# Mapping a nanobody interface on the pilus protein PilP

## The starting design and how it sits

The target is the pilus assembly protein PilP from Rhodobacterales, possibly a single domain of it. PilP belongs to the machinery that builds type IV pili on bacteria. The binder is a nanobody. Structures and binding outcomes alike are computed here, so every effect described below is a prediction from a model, not a measurement.

Target sequence: MTVESEPMTDETNPEVAATEAGKADLGETLLLGLIDAPDGPRAMLRFTDGDIETVAPGTYTREGEVVAIDETQVVIARGDGALVLKMPTG

Starting nanobody sequence: QVKLEESGGGLVQAGGSLRLSCAASERISDSAYVAWFRQAPGAEREFVAVISWRGGTTYYADSVKGRFTISRDNAKVTVYLQMNNLKREDTAVYFCAVIPTDSPDPRVYVQFYWGQGTQVTVSS

Here is the predicted structure of the unmutated complex.
């Protein structure tokens, strides 16, 4: 059983309440690509403000610490769980 | 629901070694990860090491690279953490966790399945 207790996120109007002036809100962070580099796996992430970063296991991001990258996914530790990102399916 | 039982903790002198075990009550999905985290008194829980269940691919926190080795035995449904050259800063409660990654969603937040923890104390 997974319980996520968020004091401010009882979803009513998140896109209205959460948007601040001065930044684009692109929704959710997305996995854009998985890269098999010579020195280990990398992933390209696009964050909600439009920034794109290439990350490796061990990279700290605004989403949390990247702890694993494999052929299909990126695992980012955050709190008592993880954000798991996979390539969008077509 | 999977239950995790850690064992193998204890008191050890600096420079010594310990092997932790994490036994799962049922099969672990091939797509899942199993990780060790640790929490020292007054600190936040921190990542130590992770292994992919199917492929055996491992990643380590910088603070433990070269000293700790994570491994698994698929038949026993058990994950191990071999800890060598232990230091006083390795003192913590060590938690095993399963990270379920079998959701088809391209973005999902998952809670870990946590064990109860096992104490490791490194003395001088």
């Amino acid at each position: 059983m997974t319980v996520e207790s968020e004091p401010m996120t009882d979803e009513t109007n998140p896109e209205v309440a959460a948007t601040e002036a001065g930044k684009a809100d692109l929704g959710e962070t997305l996995l854009l690509g998985l890269i098999d580099a010579p020195d280990g796996p990398r992933a390209m992430l696009r964050f909600t403000d439009g920034d794109i970063e290439t990350v490796a296991p061990g990279t700290y991001t605004r989403e949390g610490e990247v702890v694993a990258i494999d052929e299909t996914q990126v695992v980012i530790a955050r709190g008592d769980g993880a954000l798991v990102l996979k390539m969008p399916t077509g | 629901q999977v239950k995790l039982e850690e064992s193998g903790g204890g008191l050890v002198q600096a420079g010594g070694s310990l092997r932790l075990s994490c036994a799962a009550s049922e099969r672990i999905s091939d797509s899942a990860y199993v990780a060790w985290f640790r929490q020292a008194p007054g600190a936040e829980r921190e990542f130590v090491a992770v292994i992919s269940w199917r492929g055996g691919t491992t990643y380590y926190a910088d603070s433990v690279k070269g000293r700790f080795t994570i491994s698994r035995d698929n038949a026993k449904v058990t994950v191990y953490l071999q800890m060598n050259n232990l230091k006083r800063e390795d003192t913590a409660v060590y938690f095993c966790a399963v990270i379920p990654t079998d959701s088809p969603d391209p973005r999902v937040y998952v809670q870990f399945y946590w064990g109860q923890g096992t104490q490791v104390t490194v003395s001088s």

Residues are numbered sequentially along each chain, not by an antibody scheme. In the starting model, the nanobody lies against a largely greasy surface of target strands. From CDR1, Tyr33 packs on the target's Ala68 and Val75 and hydrogen-bonds to Asp70. From CDR2, Tyr59 reaches the stretch around Pro57 and Val67. The long CDR3 runs beside the target segment from Asp80 to Lys86, and its backbone pairs with the target backbone at several points, much as neighbouring strands do. Framework residues close one side: Arg45 forms a salt bridge with Asp80, Phe47 packs on Glu65 and Val67, and Trp114 packs on Asp80.

Mutants are built from the working design, the best version so far, which at first is the starting design itself.

## The CDR3 stretch beside Lys86

With D105G, the binder is expected to bind about as tightly as the working design, which stays unchanged. Asp105 sits in CDR3 and makes only slight contact with the target's Lys86, and Gly105 does the same. The side chain probably contributes little here, so removing it costs little.

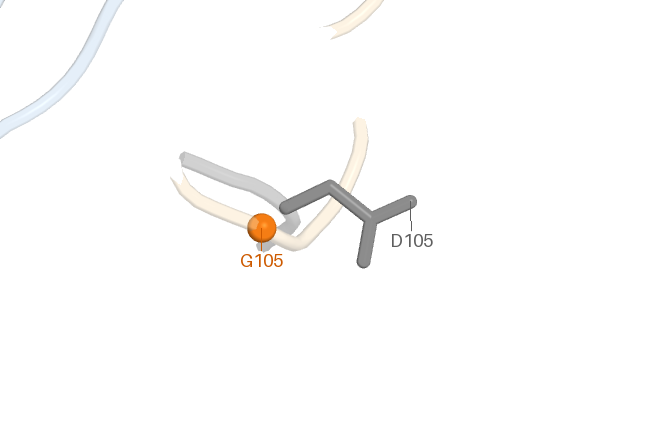
Close-up of D105G, with the old side chain in gray and the new one in orange; no target residue is close enough to be drawn. Throughout, dashed lines are the polar contacts of just the one model drawn; the text goes by what most predictions agree on, which may be fewer bonds.

The next mutant pairs T101Y with P106D, and the predicted call is a large reduction in binding; neither mutation is kept. Thr101 packs on the target's Gln73 and Val84, and its backbone hydrogen-bonds to Lys86. Pro106 pairs backbone to backbone with Lys86. For the mutant, the model gives no trustworthy placement of either new residue. Tyrosine's bulk may not fit where threonine sat, but the two mutations cannot be separated.

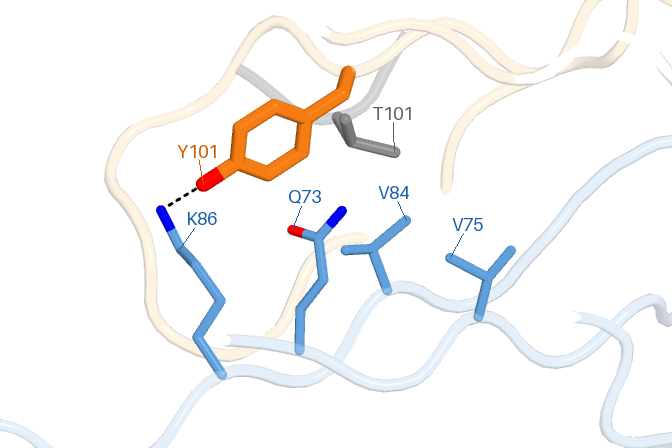
Close-up of T101Y, with target residues Gln73, Val75, Val84 and Lys86.

## The CDR2 face over Pro57 and Val67

Following V50I and S52A, the modelled complex shows improved binding, and both mutations enter the working design. Val50 only grazes the target's Val67 and Ala68, whereas Ile50 packs properly on Val67. Residue 52 has no lasting target contact as either serine or alanine. The larger greasy side chain at 50 is the likelier source of the gain, though the pair is not tested apart.

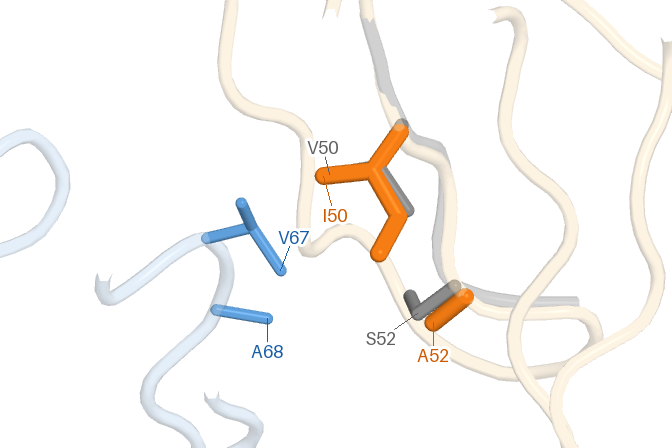
Close-up of V50I and S52A, with target residues Val67 and Ala68.

Given Y59H, the variant is expected to surpass the working design in binding the target, and His59 is carried forward. Tyr59 packs on Pro57, Gly58 and Val67, and its side chain hydrogen-bonds to the backbone of Pro57 and Gly58. His59 is smaller; it keeps the packing on Pro57 and Val67 and the bond to Gly58, but gives up the rest. These contacts do not explain the gain, since the histidine makes fewer kinds of interaction than the tyrosine.

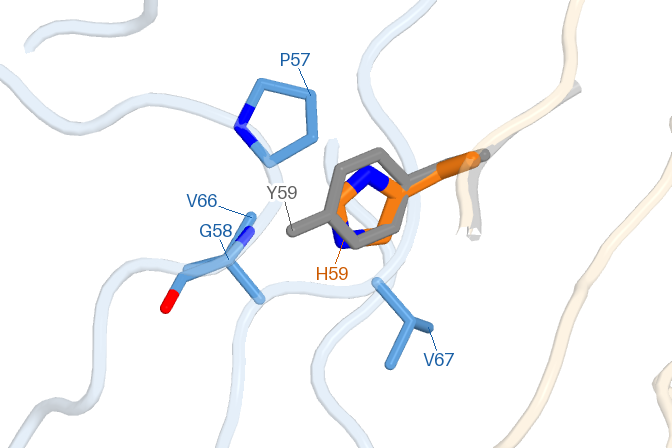
Close-up of Y59H, with target residues Pro57, Gly58, Val66 and Val67.

## Tyr33 and its surroundings

For the mutant carrying Y33N and H59M, predicted affinity for the target is far lower than that of the working design, which stands. Tyr33 packs on the target's Ala68 and Val75 and hydrogen-bonds to Asp70; Asn33 merely brushes Ala68, Gln73 and Val75. Met59 still packs on Pro57 and Val67 but loses the bond to the Gly58 backbone. A short polar side chain probably covers this greasy patch poorly, although Met59 may share the blame.

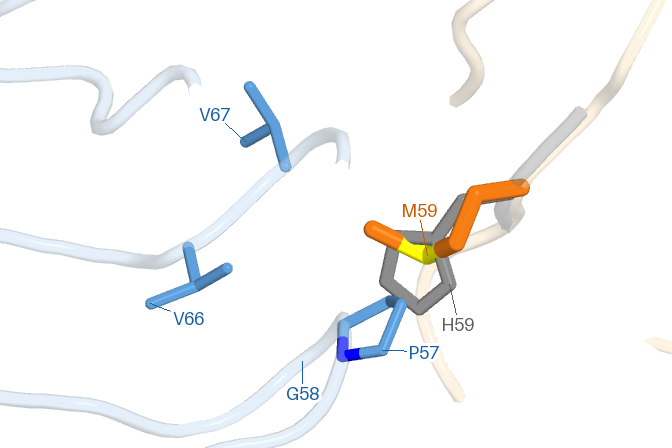
Close-up of H59M, with target residues Pro57, Gly58, Val66 and Val67.

For binding to the target, the combination of Y33R, P104V and F112D is predicted to be strongly detrimental, and it is set aside. Arg33 gains a salt bridge with Asp70 and still packs on Ala68, but no longer on Val75. Val104 loses a faint touch on Lys86. Phe112 packs on Asp80, Gly81 and Ala82 and pairs backbone to backbone with Asp80; Asp112 keeps none of this. Arg45 also loses its salt bridge with Asp80. Placing a negative charge near Asp80 is a plausible cause, but the three mutations arrive together.

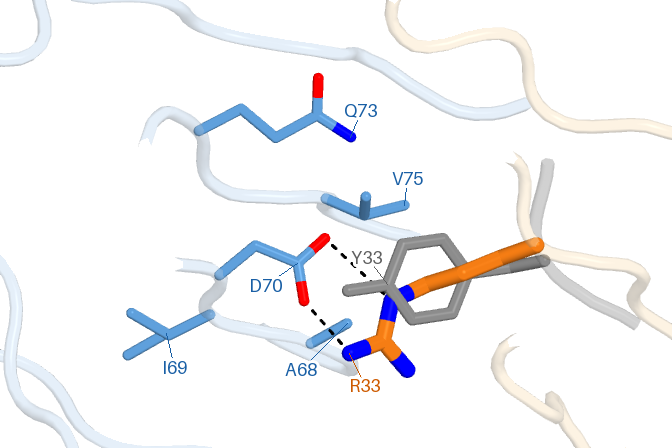
Close-up of Y33R, with target residues Ala68, Ile69, Asp70, Gln73 and Val75.

## The CDR3 arm: positions 106 to 111

With P106Q, Y109R and Q111Y, the binder is expected to bind about as tightly as before, and the working design is retained. Gln106 keeps proline's backbone pairing with Lys86 and its packing on Pro88. Tyr109 packs on Gly81 and Ala82, and its side chain hydrogen-bonds to the backbone of Arg78 and Gly81. Arg109 trades all this for a salt bridge with Glu63 and packing on Leu83, close to the like charge of Arg78. Tyr111 now packs on Asp80, which Gln111 only grazes. Gains and losses seem to cancel.

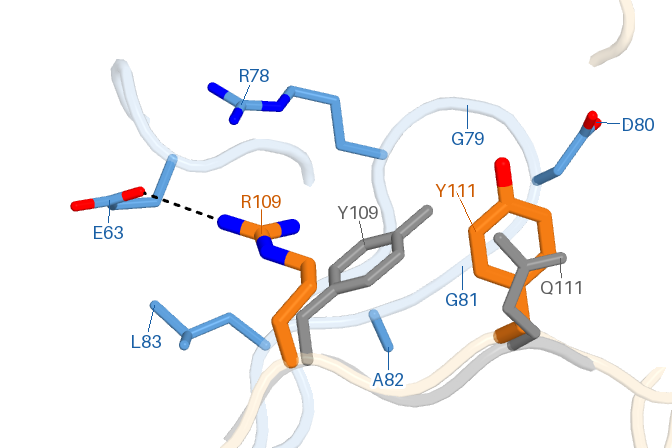
Close-up of Y109R and Q111Y, with target residues Glu63, Arg78, Gly79, Asp80, Gly81, Ala82 and Leu83.

Y109R is then made alone, and the predicted call is again no clear effect on binding; Tyr109 stays. The same exchange appears: the tyrosine's contacts with Arg78, Gly81 and Ala82 give way to the salt bridge with Glu63 and packing on Leu83. Thr101 also loses its hydrogen bond to Gln73. The attraction to Glu63 may be offset by the nearness of positively charged Arg78.

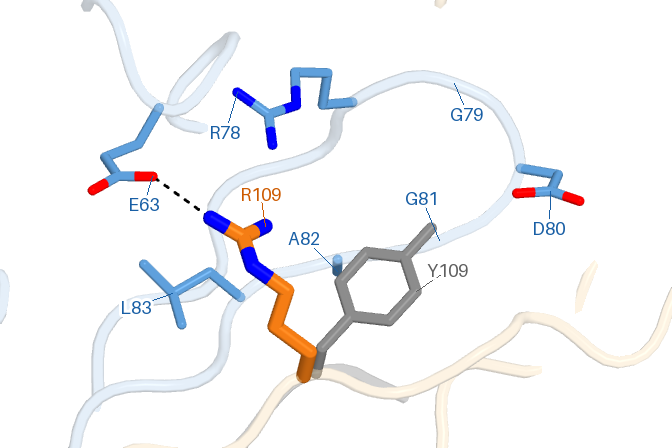
Close-up of Y109R, with target residues Glu63, Arg78, Gly79, Asp80, Gly81, Ala82 and Leu83.

Following R107I, the modelled complex shows essentially unchanged binding, and Arg107 remains. Arg107 packs on the target's Glu28, Leu83 and Leu85, with its charge close to that of Arg78. Ile107 packs on the same three residues without the like charge, while the binder's Tyr109 adds packing on Leu83. The positive charge at 107 therefore seems dispensable.

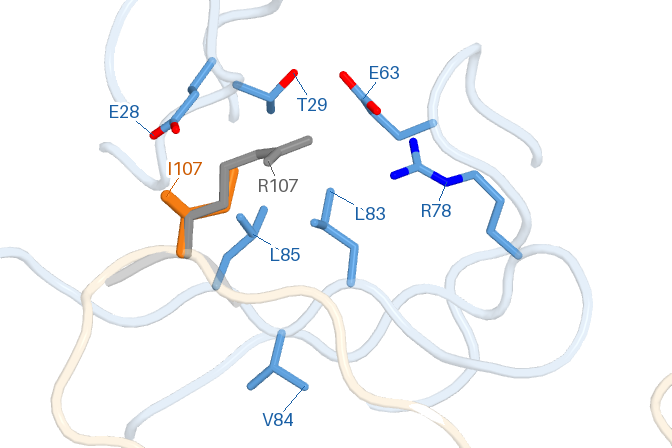
Close-up of R107I, with target residues Glu28, Thr29, Glu63, Arg78, Leu83, Val84 and Leu85.

Given S31D, V108N and Q111A, the variant is expected to fall short of the working design in binding the target, and none of the three is adopted. Asp31 touches Gln73 as lightly as Ser31 does, and Ala111 matches Gln111's faint contact with Asp80 and Gly81. Val108 differs: its backbone pairing with Val84 is gone in Asn108. Ile99 also stops packing on Val75, and Arg107 on Leu83. A polar side chain among greasy neighbours may be to blame, but V108N is not tested alone.

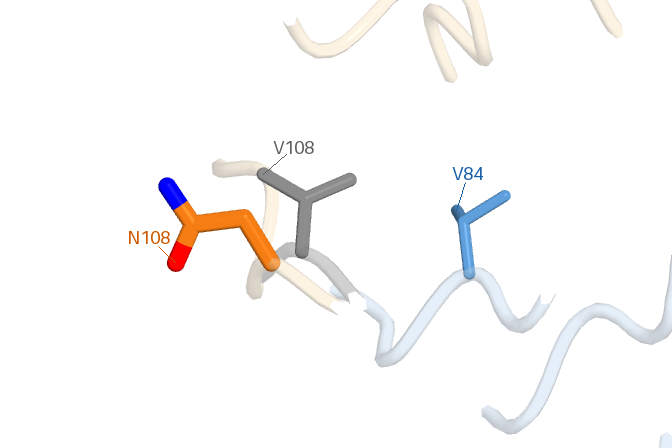
Close-up of V108N, with target residue Val84.

## The CDR3 base over Val75 and Val84

For I99M, predicted affinity is similar to that of the working design, which keeps Ile99. Ile99 packs on the target's Val75; the longer Met99 also reaches Ala82 and Val84. Elsewhere, Thr101 loses its contacts with Gln73, and Val110 its packing on Ala82. The added greasy contact is probably offset by these losses.

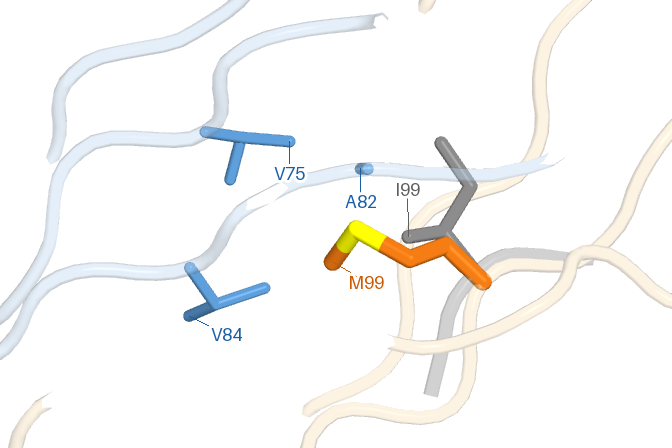
Close-up of I99M, with target residues Val75, Ala82 and Val84.

For binding to the target, I50Y together with T101F is predicted to be severely detrimental, so Ile50 and Thr101 stay. Ile50 packs on Val67 and Ala68. Thr101 packs on Gln73 and Val84, hydrogen-bonds to Gln73 and makes a backbone hydrogen bond to Lys86. The model cannot reliably place either new aromatic residue. Both are much larger than what they replace, which may leave too little room, but the blame cannot be divided.

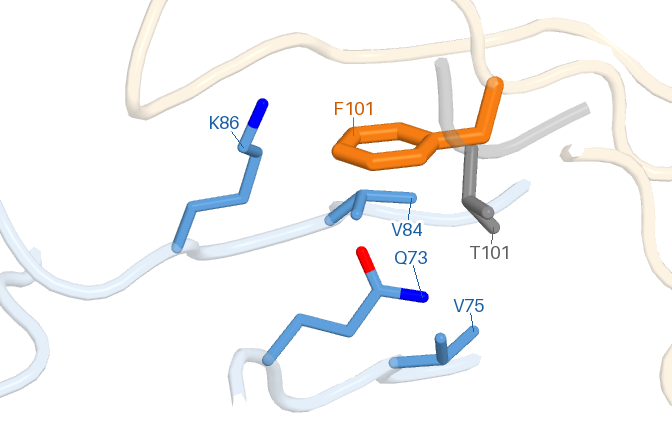
Close-up of T101F, with target residues Gln73, Val75, Val84 and Lys86.

With Y33F, I99R and P100L, the binder is expected to bind far less tightly, and the working design holds. Phe33 still packs on Ala68 and Val75 but lacks the hydrogen bond to Asp70. Arg99 leaves Val75 for Val84, and Leu100 loses proline's faint touch on Val84. Thr101 gives up its contacts with Gln73 and Val84, while a new salt bridge joins the binder's Asp102 to Lys86. A charged side chain facing valines is a likely weakness, though not an isolated one.

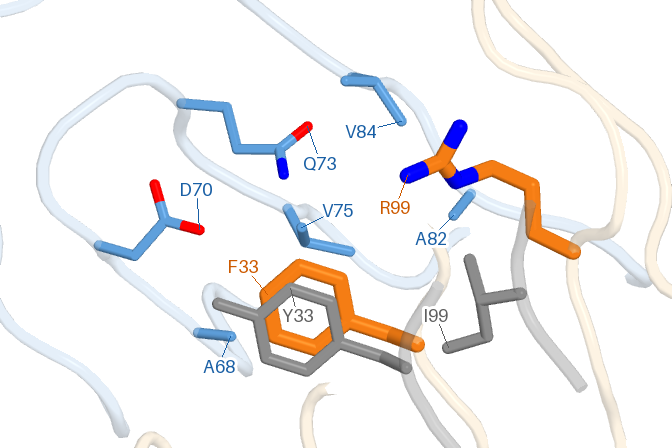
Close-up of Y33F and I99R, with target residues Ala68, Asp70, Gln73, Val75, Ala82 and Val84.

## Both loops revisited

The next mutant combines D105R, R107Y and F112I, and the predicted call is enhanced binding; all three mutations join the working design. Arg105 touches Lys86 as slightly as Asp105 did. Tyr107 packs on Glu28, Thr29, Leu83 and Leu85, without arginine's like charge beside Arg78. Ile112 keeps phenylalanine's packing on Asp80, Gly81 and Ala82 but not its backbone pairing with Asp80. An uncharged aromatic at 107 may suit this patch better, yet the gain belongs to the trio.

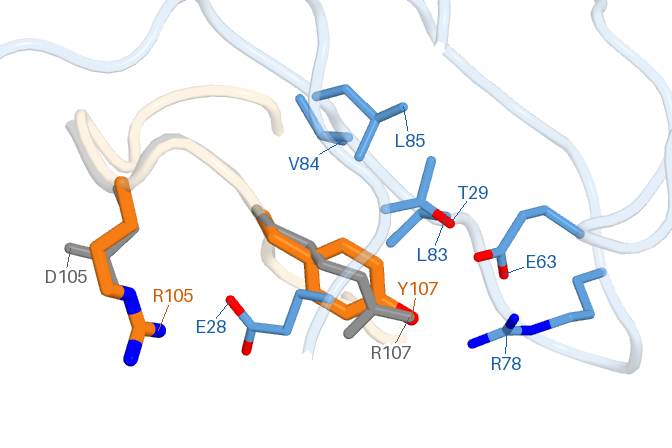
Close-up of R107Y and D105R, with target residues Glu28, Thr29, Glu63, Arg78, Leu83, Val84 and Leu85.

Following Y33I, H59Y and P106S, the modelled complex shows badly impaired binding, and all three are dropped. Ile33 only skims Ala68, Asp70, Gln73 and Val75, without tyrosine's hydrogen bond to Asp70. Tyr59 packs on Pro41 and Pro57 but loses Val67 and the bond to Gly58. Ser106 keeps proline's contacts with Lys86 and Pro88. Arg45 loses its salt bridge with Asp80 as well. Isoleucine cannot replace tyrosine's polar contact, which may matter here, but H59Y could also contribute.

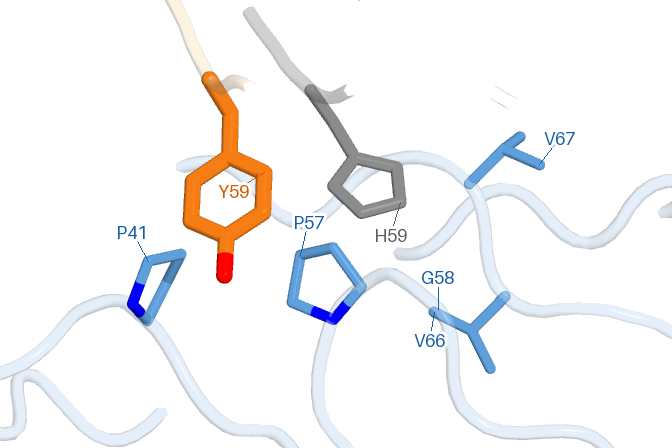
Close-up of H59Y, with target residues Pro41, Pro57, Gly58, Val66 and Val67.

Given I99V, the variant is expected to roughly equal the working design in binding the target, and Ile99 is kept. Val99 is shorter and only lightly touches Val75 and Ala82, while the binder's Val110 gains packing on Val84. That gain may make up for the thinner contact at 99.

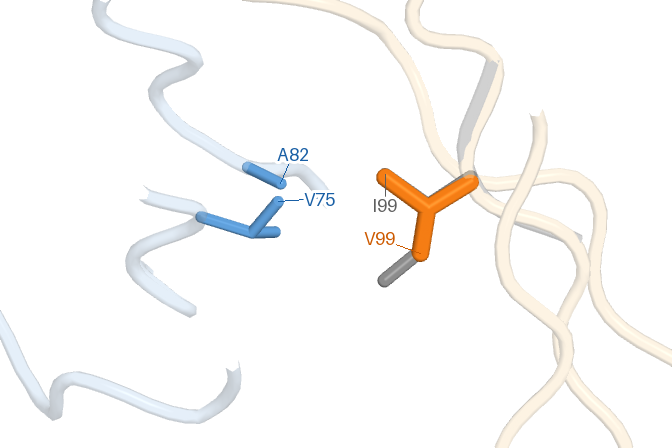
Close-up of I99V, with target residues Val75 and Ala82.

For Y107F with I112V, predicted affinity is again similar, and the working design does not change. Phe107 packs on the same Glu28, Thr29, Leu83 and Leu85 as Tyr107. Val112 holds Gly81 and Ala82 but lets go of Asp80. The tyrosine's hydroxyl appears to add little at 107, consistent with the unchanged contacts there.

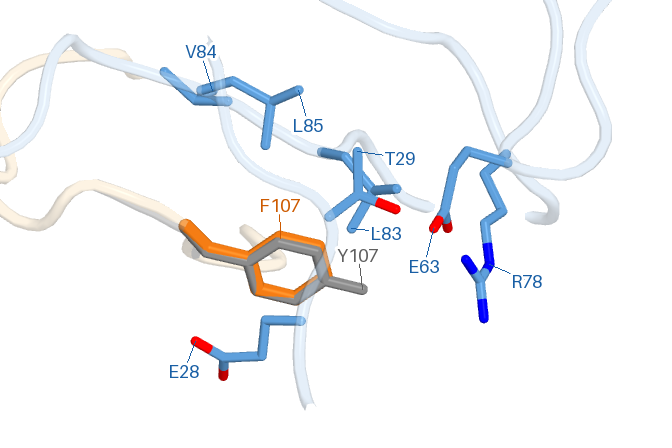
Close-up of Y107F, with target residues Glu28, Thr29, Glu63, Arg78, Leu83, Val84 and Leu85.

For binding to the target, T57I and T101N together are predicted to be detrimental, and neither is taken up. Ile57 packs on Asp70, where Thr57 makes only slight contact with Ala68, Ile69 and Asp70. Asn101 hydrogen-bonds to Gln73 and Lys86 but loses threonine's packing on Gln73 and Val84. The more polar side chain at 101 may cover Val84 less well, though T57I is not ruled out.

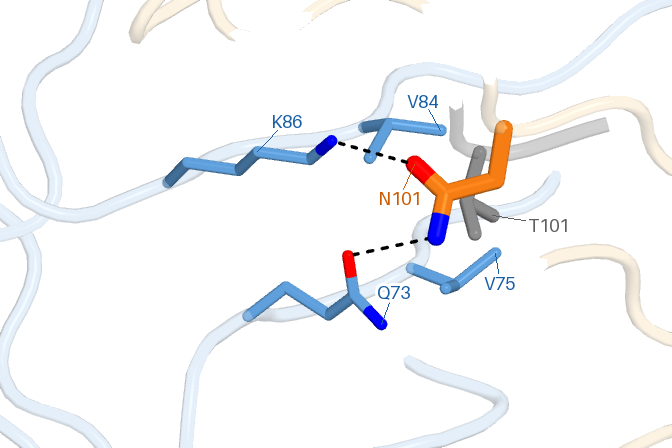
Close-up of T101N, with target residues Gln73, Val75, Val84 and Lys86.

## The final design

The best design overall carries V50I, S52A, Y59H, D105R, R107Y and F112I, and is predicted to bind far better than the starting nanobody.

Final nanobody sequence: QVKLEESGGGLVQAGGSLRLSCAASERISDSAYVAWFRQAPGAEREFVAIIAWRGGTTHYADSVKGRFTISRDNAKVTVYLQMNNLKREDTAVYFCAVIPTDSPRPYVYVQIYWGQGTQVTVSS

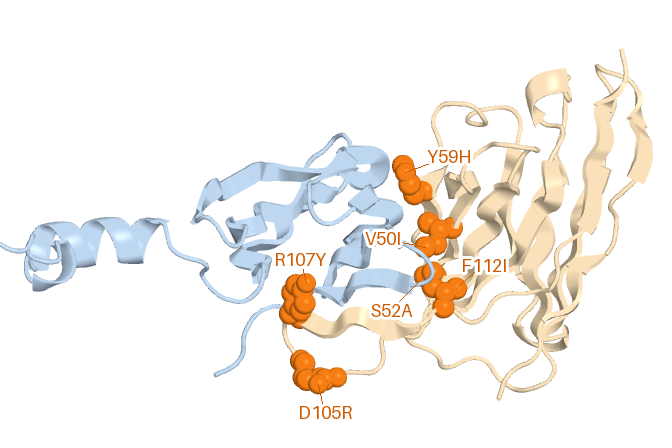
The whole final complex, with the target in pale blue, the binder in pale orange and the side chains that differ from the start as orange spheres.

## What this target wants from a binder

The predictions favor a binder that covers the greasy strand surface and keeps its CDR3 backbone paired with the target from Asp80 to Lys86. At position 33 they favor tyrosine, which combines packing on Ala68 and Val75 with a hydrogen bond to Asp70. Asparagine, arginine, phenylalanine and isoleucine all appear in much weaker mutants, though always alongside other mutations.

In CDR2, a mid-sized greasy residue at 50 suits Val67 and Ala68, and histidine at 59 is favored over tyrosine by a direct, single-mutation comparison. In CDR3, position 99 accepts isoleucine, valine or methionine against Val75; arginine there appears only in a failing combination. Position 101 looks best kept as threonine, since tyrosine, phenylalanine and asparagine each feature in losing pairs.

Position 107 needs packing on Glu28, Leu83 and Leu85 more than it needs charge, and both aromatic residues tried there serve well. Position 109 tolerates tyrosine or arginine, and 112 accepts greasy side chains of several sizes. Valine at 108 is worth keeping for its pairing with Val84.

What to avoid, with the doubt that combined mutations leave, is a large aromatic at 101, a positive charge at 99, a negative charge at 112 beside Asp80, and a polar residue at 108.